# Mutations in a minibinder against IscA

The target is the Fe-S cluster assembly iron-binding protein IscA from Bacillaceae.

Target sequence: MEITNEAKTVLQTLMAENKVDHVRVAYEGMGCCSPQIGLGLSQPEEKDKVENINDIQVAVDERVVEFVQAVKLDIQDNEEGQQQFVMTGLPENNC

Starting binder, the first template: SERADMRRVLRELSRFSKENGLRMRILRQQNSGARDRVVFFISSAADADRVIALLRRMAAEGSPAARRLLREFERERRRQEGDGPIQIRVPWPN

All structures and changes in binding described here are computed, not measured.

## R28->W + S43->A

Binder R28, in the first strand, rests against target Q84 and pairs its backbone with F85. Binder S43, in a loop, only grazes target E17 and N18. The mutant is predicted to bind about as well as the template, which is retained. W28 makes the same contacts as arginine, and A43 just brushes E17, so neither original side chain seems essential.

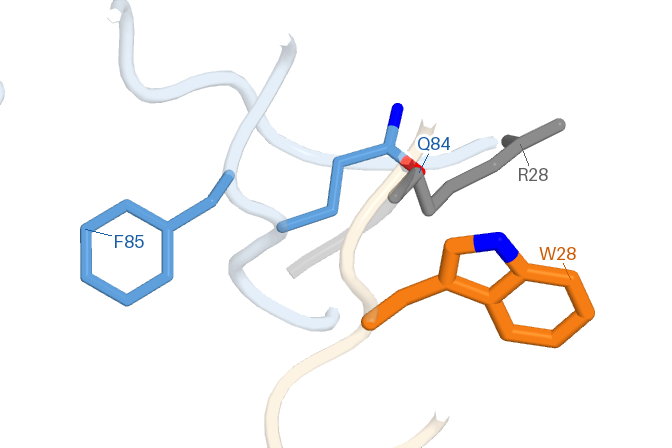
R28->W beside target Q84 and F85, with the old side chain gray, the new one orange and target residues blue. These views use one predicted model apiece and draw its polar contacts as dashes; the text counts only contacts that most of the models share.

## R28->P + Q30->V

Binder R28 lies on target Q84 and pairs with F85, while Q30, further along the strand, pairs with M87. These mutations are predicted to stabilize the complex, and the mutant becomes the template. P28 preserves arginine's contacts. V30 adds packing on Q84 and a backbone hydrogen bond with F85, and binder S32 now bonds to the backbone of target M87 and G89. Valine favors strands and proline restricts the backbone, so together they may firm up the pairing.

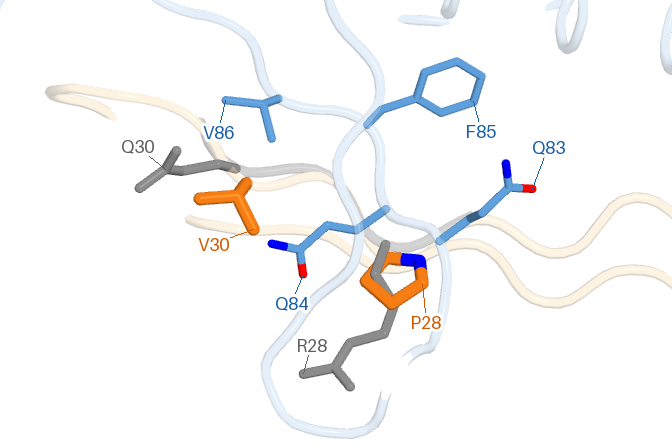
R28->P + Q30->V near target Q83, Q84, F85 and V86, with the old binder laid onto the new pose.

## F41->I

Binder F41, in the second strand, sits against target L14 and L41. The mutation is predicted to be damaging and is dropped. I41 reaches both leucines, and binder S43 gains a hydrogen bond to target N18. The contacts alone do not explain the loss, though isoleucine may fill this hydrophobic space less completely than an aromatic ring.

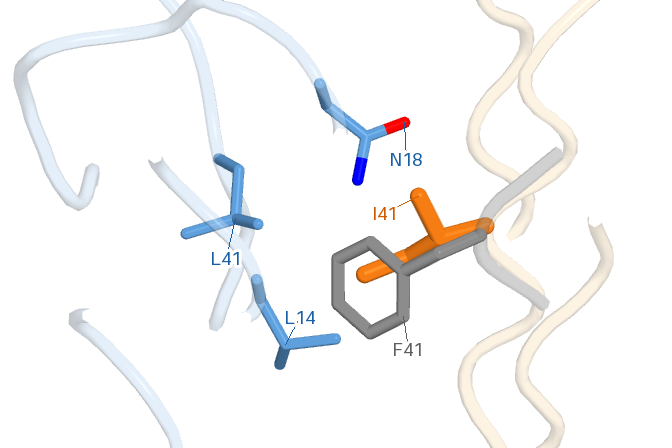
F41->I with target L14, N18 and L41.

## R25->E + V30->F

In the template's first strand, R25 leans on target L14 and forms a salt bridge with E17, while V30 covers Q84 and pairs with F85 and M87. The mutant is predicted to bind far worse and is discarded. It has no reliable modelled pose. Glutamate could repel E17, or phenylalanine could crowd the paired strands, but the effects cannot be separated.

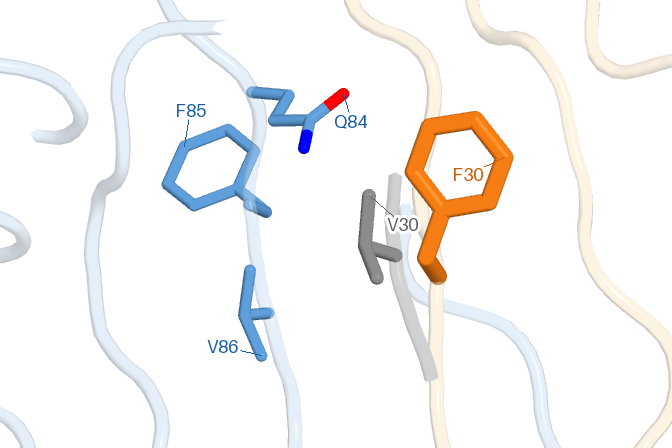
V30->F with target Q84, F85 and V86.

## L27->M + V39->L

Binder L27, in the first strand, contacts target L14 and F85. Binder V39, in the second, scarcely reaches target L39. The pair is predicted to stabilize the complex greatly and is carried forward. M27 lies against target Q83 and F85, the new leucine also meets F85, and the backbone of binder I26 gains a hydrogen bond to Q82. Two longer nonpolar side chains probably enclose the F85 ring better, although their individual shares are unknown.

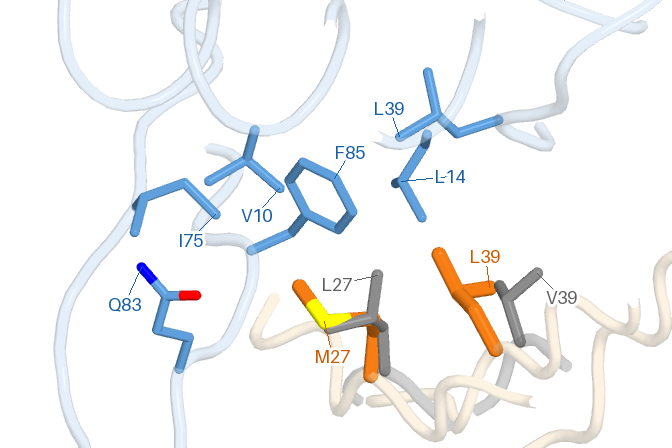
L27->M + V39->L among target V10, L14, L39, I75, Q83 and F85.

## R37->E + S43->Y

Binder R37, in the second strand, forms a salt bridge with target E28, and binder S43 bonds to the backbone of E17. The changes are predicted to be tolerated, with no clear gain, so the template stands. E37 has no lasting target contact, whereas Y43 packs against and hydrogen bonds to E17 and N18. Binder R25 leaves L14, and S32 loses its bonds to the M87 and G89 backbone. Gains and losses may cancel, or the salt bridge may be worth little.

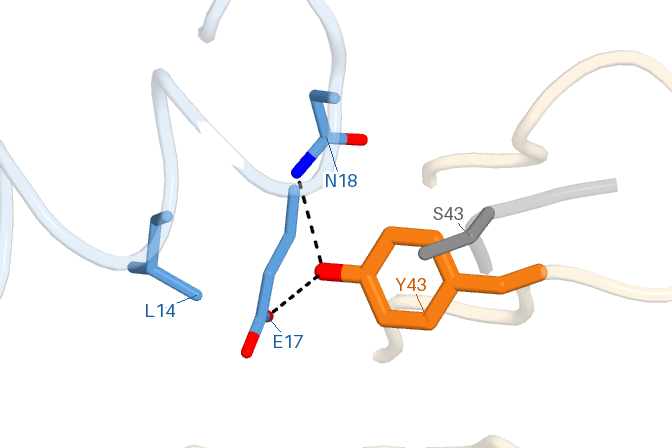
S43->Y with target L14, E17 and N18.

## R25->H + R89->L

Binder R25 contacts target L14 and pairs its charge with E17, while R89, in the third strand, does likewise with E28. The mutant is predicted to bind worse and is set aside. H25 still touches L14 and hydrogen bonds to E17, and L89 settles on target G38, but both salt bridges disappear. Binder L39 also leaves F85. New contacts from binder Q29 and N31 apparently cannot compensate for removing two positive charges opposite glutamates.

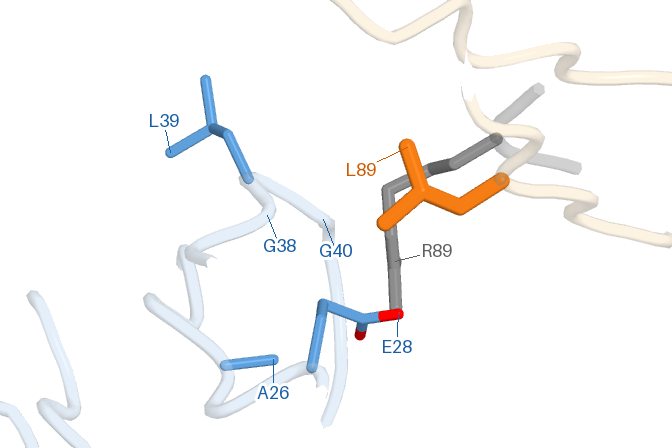
R89->L with target A26, E28, G38, L39 and G40.

## R25->L + N31->P

Binder R25 spans target L14 and E17, and N31, in the loop after the first strand, rests on target L90. This combination is predicted to destabilize the complex severely and is not kept. No dependable pose emerges. Leucine cannot form the E17 salt bridge, and proline may distort the loop. All three R25 replacements occur in poorer mutants, which suggests that arginine matters, though none is tested alone.

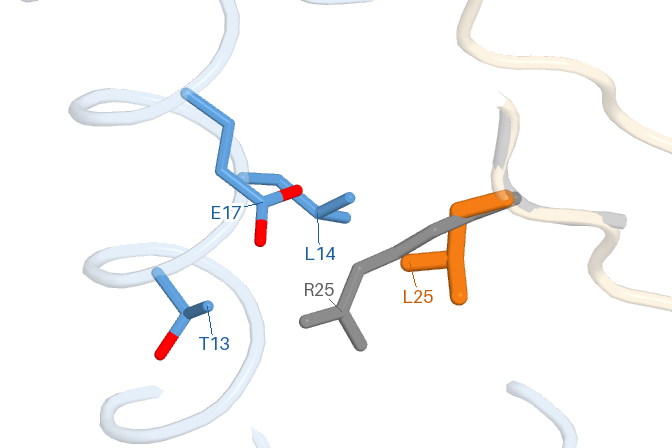
R25->L near target T13, L14 and E17, with the mutant laid onto the earlier design's pose.

## P28->V + Q29->E

In the first strand, binder P28 touches target Q82 and Q84 and pairs with F85, while Q29 lies against F85 and M87. Binding is predicted to be worse, leaving the template unchanged. V28 adds backbone pairing with Q83, and E29 bonds to the target L39 backbone but leaves F85. Binder I26 and S32 lose hydrogen bonds on either side. Those losses, or the cost of a charge beside nonpolar M87, may outweigh the new contacts.

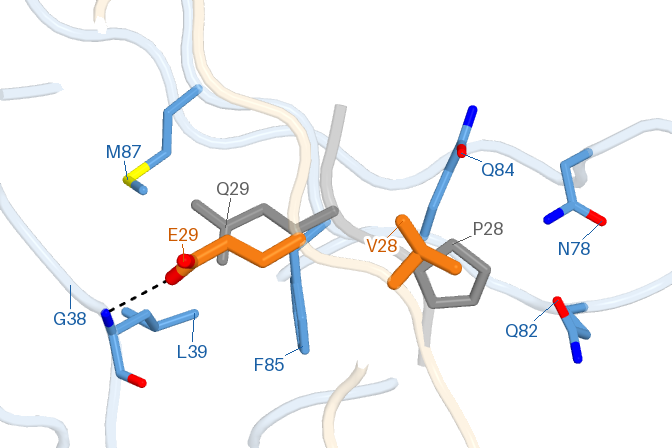
P28->V + Q29->E among target G38, L39, N78, Q82, Q84, F85 and M87.

## R37->L

Binder R37 makes a salt bridge with target E28. The mutation is predicted to be advantageous and joins the template. L37 only skims target Q36, I37 and G38, but binder Q29 now bonds to the backbone of I37 and L39, and M27 reaches V10, while S32 loses its bond to G89. The benefit may be indirect, with a compact, neutral residue letting its neighbors settle. As the R37->E mutant hints, this salt bridge appears dispensable.

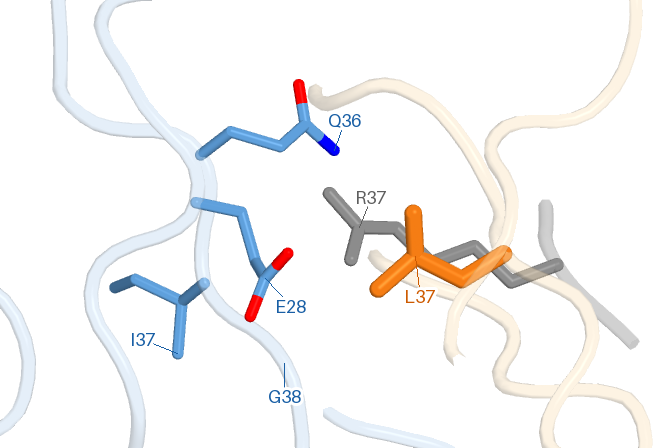
R37->L with target E28, Q36, I37 and G38.

## N31->Q + I42->W

Binder N31 sits on target L90, and I42, in the second strand, has only slight contact with N18. The mutant is predicted to bind much worse and is dropped. Q31 adds a bond to the target I37 backbone and contact with M87, while W42 remains marginal. Binder R7 and R11 meet target E80, but I26 and P28 leave Q82, and M27 leaves V10. The larger side chains may shift the binder, although the contacts do not explain so large a loss.

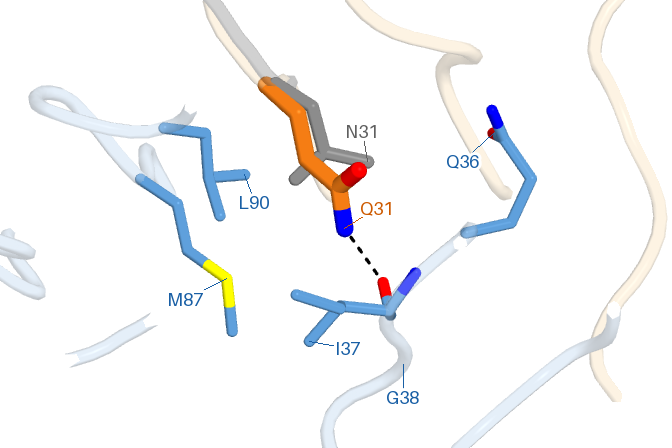
N31->Q with target Q36, I37, G38, M87 and L90.

## I42->L + R89->K

Binder I42 grazes target N18. Binder R89 lies along target E28 and G38, forming a salt bridge with E28 and a hydrogen bond to the L39 backbone. The swaps are predicted to be neutral, and the template is retained. L42 is equally peripheral, and K89 preserves both polar interactions. Considered with the R89->L mutant, this suggests that a long, positive side chain is what counts.

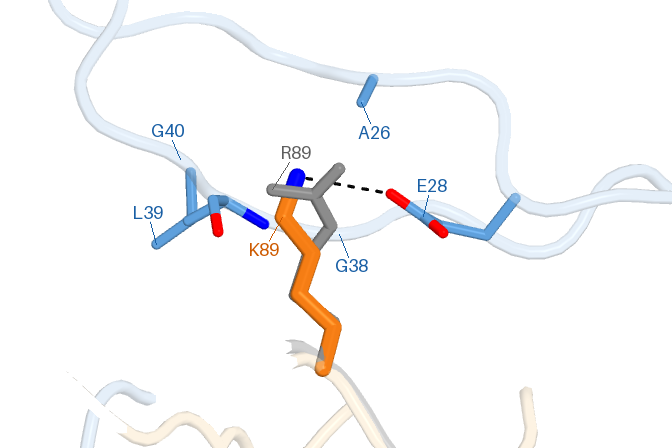
R89->K with target A26, E28, G38, L39 and G40.

## S14->R + S32->P

Binder S14, in the first helix, has no consistent target contact. Binder S32, in a loop, hydrogen bonds with the target M87 backbone and touches T88. The mutant is predicted to bind better and becomes the template. R14 reaches target Q82 with packing and a hydrogen bond, while binder I26 and P28 give up their contacts there. P32 trades serine's bonds for contact with target V86, which binder V30 now also touches. Arginine's reach, added nonpolar packing or a stiffer loop could each contribute.

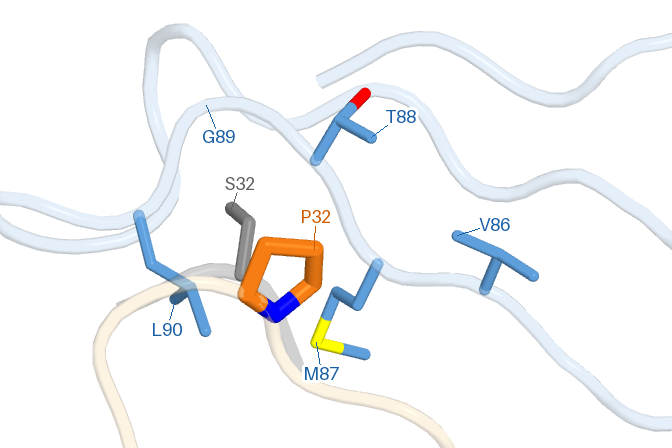
S32->P with target V86, M87, T88, G89 and L90.

## Q87->Y

Binder Q87, in the third strand, rests on target L41 and hydrogen bonds to its backbone. Tyrosine is predicted to destabilize the complex, so glutamine stays. Y87 hardly contacts L41, the hydrogen bond is gone, and binder L37 loses contact with Q36. Despite gains by binder Q29, L39 and S43, the rigid ring seems a poor substitute for a flexible amide that can reach the backbone.

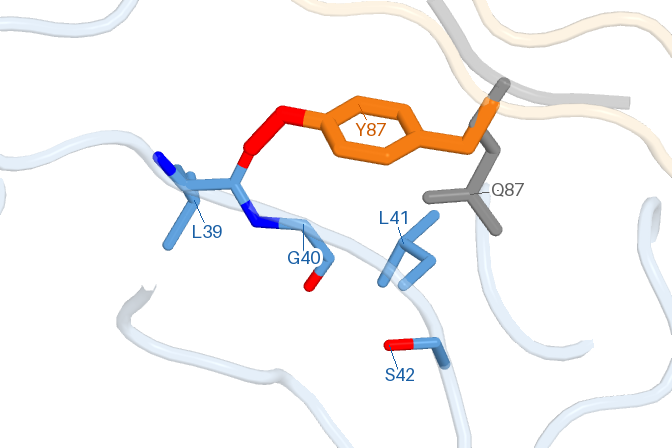
Q87->Y with target L39, G40, L41 and S42.

## Q29->M + P85->Q

Binder Q29 bonds to the backbone of target I37 and L39 and lies over G38. Binder P85, in a loop, touches N18. The pair is predicted to be damaging and is not adopted. M29 contacts target G38, L39, F85 and M87 but loses both hydrogen bonds, while Q85 adds one to the N18 backbone. Extra nonpolar contact may not repay leaving backbone groups without partners, and removing proline could also loosen the loop.

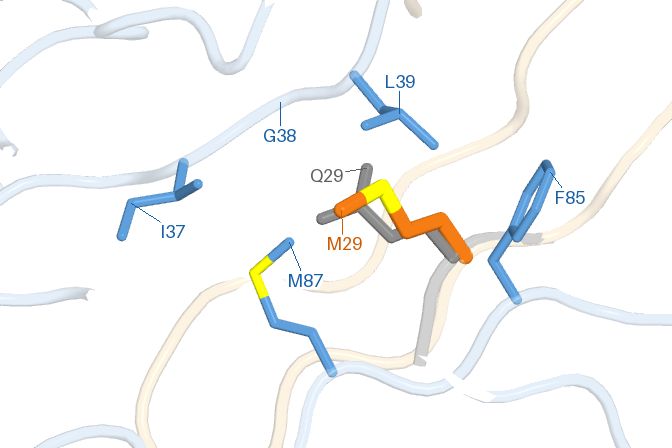
Q29->M with target I37, G38, L39, F85 and M87.

## R14->E + Q29->I

Binder R14 packs against and hydrogen bonds to target Q82, while Q29 holds the I37 and L39 backbone. The mutant is predicted to bind far worse, and the template stands. E14 almost loses Q82, and I29 contacts target L39 and F85 without hydrogen bonding. Binder R25, V30 and L37 also lose packing partners. Removing two polar anchors probably accounts for the decline, and glutamate may further clash in charge with this acidic target.

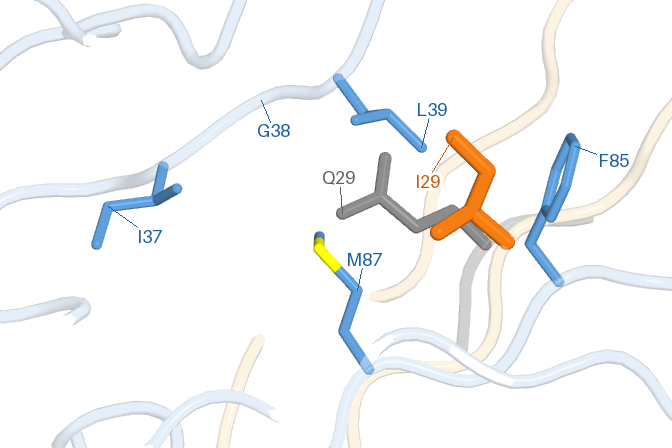
Q29->I with target I37, G38, L39, F85 and M87.

## The resulting design

The best design carries S14->R + L27->M + R28->P + Q30->V + S32->P + R37->L + V39->L. It has a confidently modelled interface and is predicted to bind far better than the starting binder.

Final sequence: SERADMRRVLRELRRFSKENGLRMRIMPQVNPGARDLVLFFISSAADADRVIALLRRMAAEGSPAARRLLREFERERRRQEGDGPIQIRVPWPN

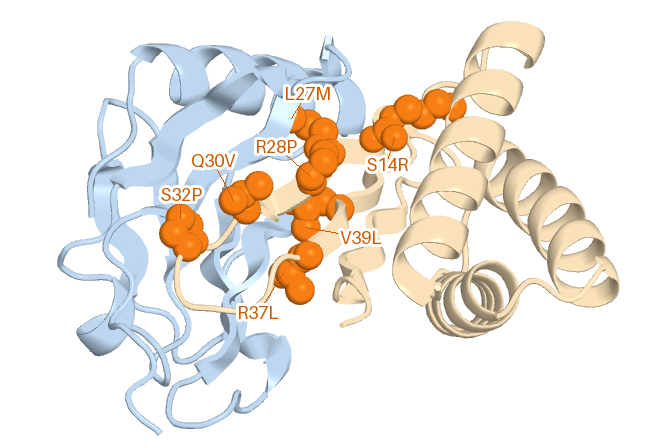
The whole final complex, with the target pale blue, the binder pale orange and side chains that differ from the start shown as orange spheres.

## What the predictions favor

The predictions favor a binder strand that pairs with target F85 and M87, with compact, conformationally restricted residues at binder positions 28, 30 and 32 covering Q84 and V86. Beside it, they favor ample hydrophobic side chains: binder M27 and L39 around target F85, and aromatic F41 against target L14 and L41.

Polar residues appear to secure this core. Binder Q29 and Q87 offer amides to the target backbone, R25 faces E17, arginine or lysine at binder position 89 faces E28, and R14 reaches Q82. Binder position 37 does better with leucine than arginine, and position 43 seems permissive.

The changes to avoid are isoleucine at binder position 41, tyrosine at 87 and, less certainly, replacing R25, Q29 or N31, making position 14 acidic or removing the charge at 89. Those latter cautions rest on paired mutations, so no single substitution can take the blame.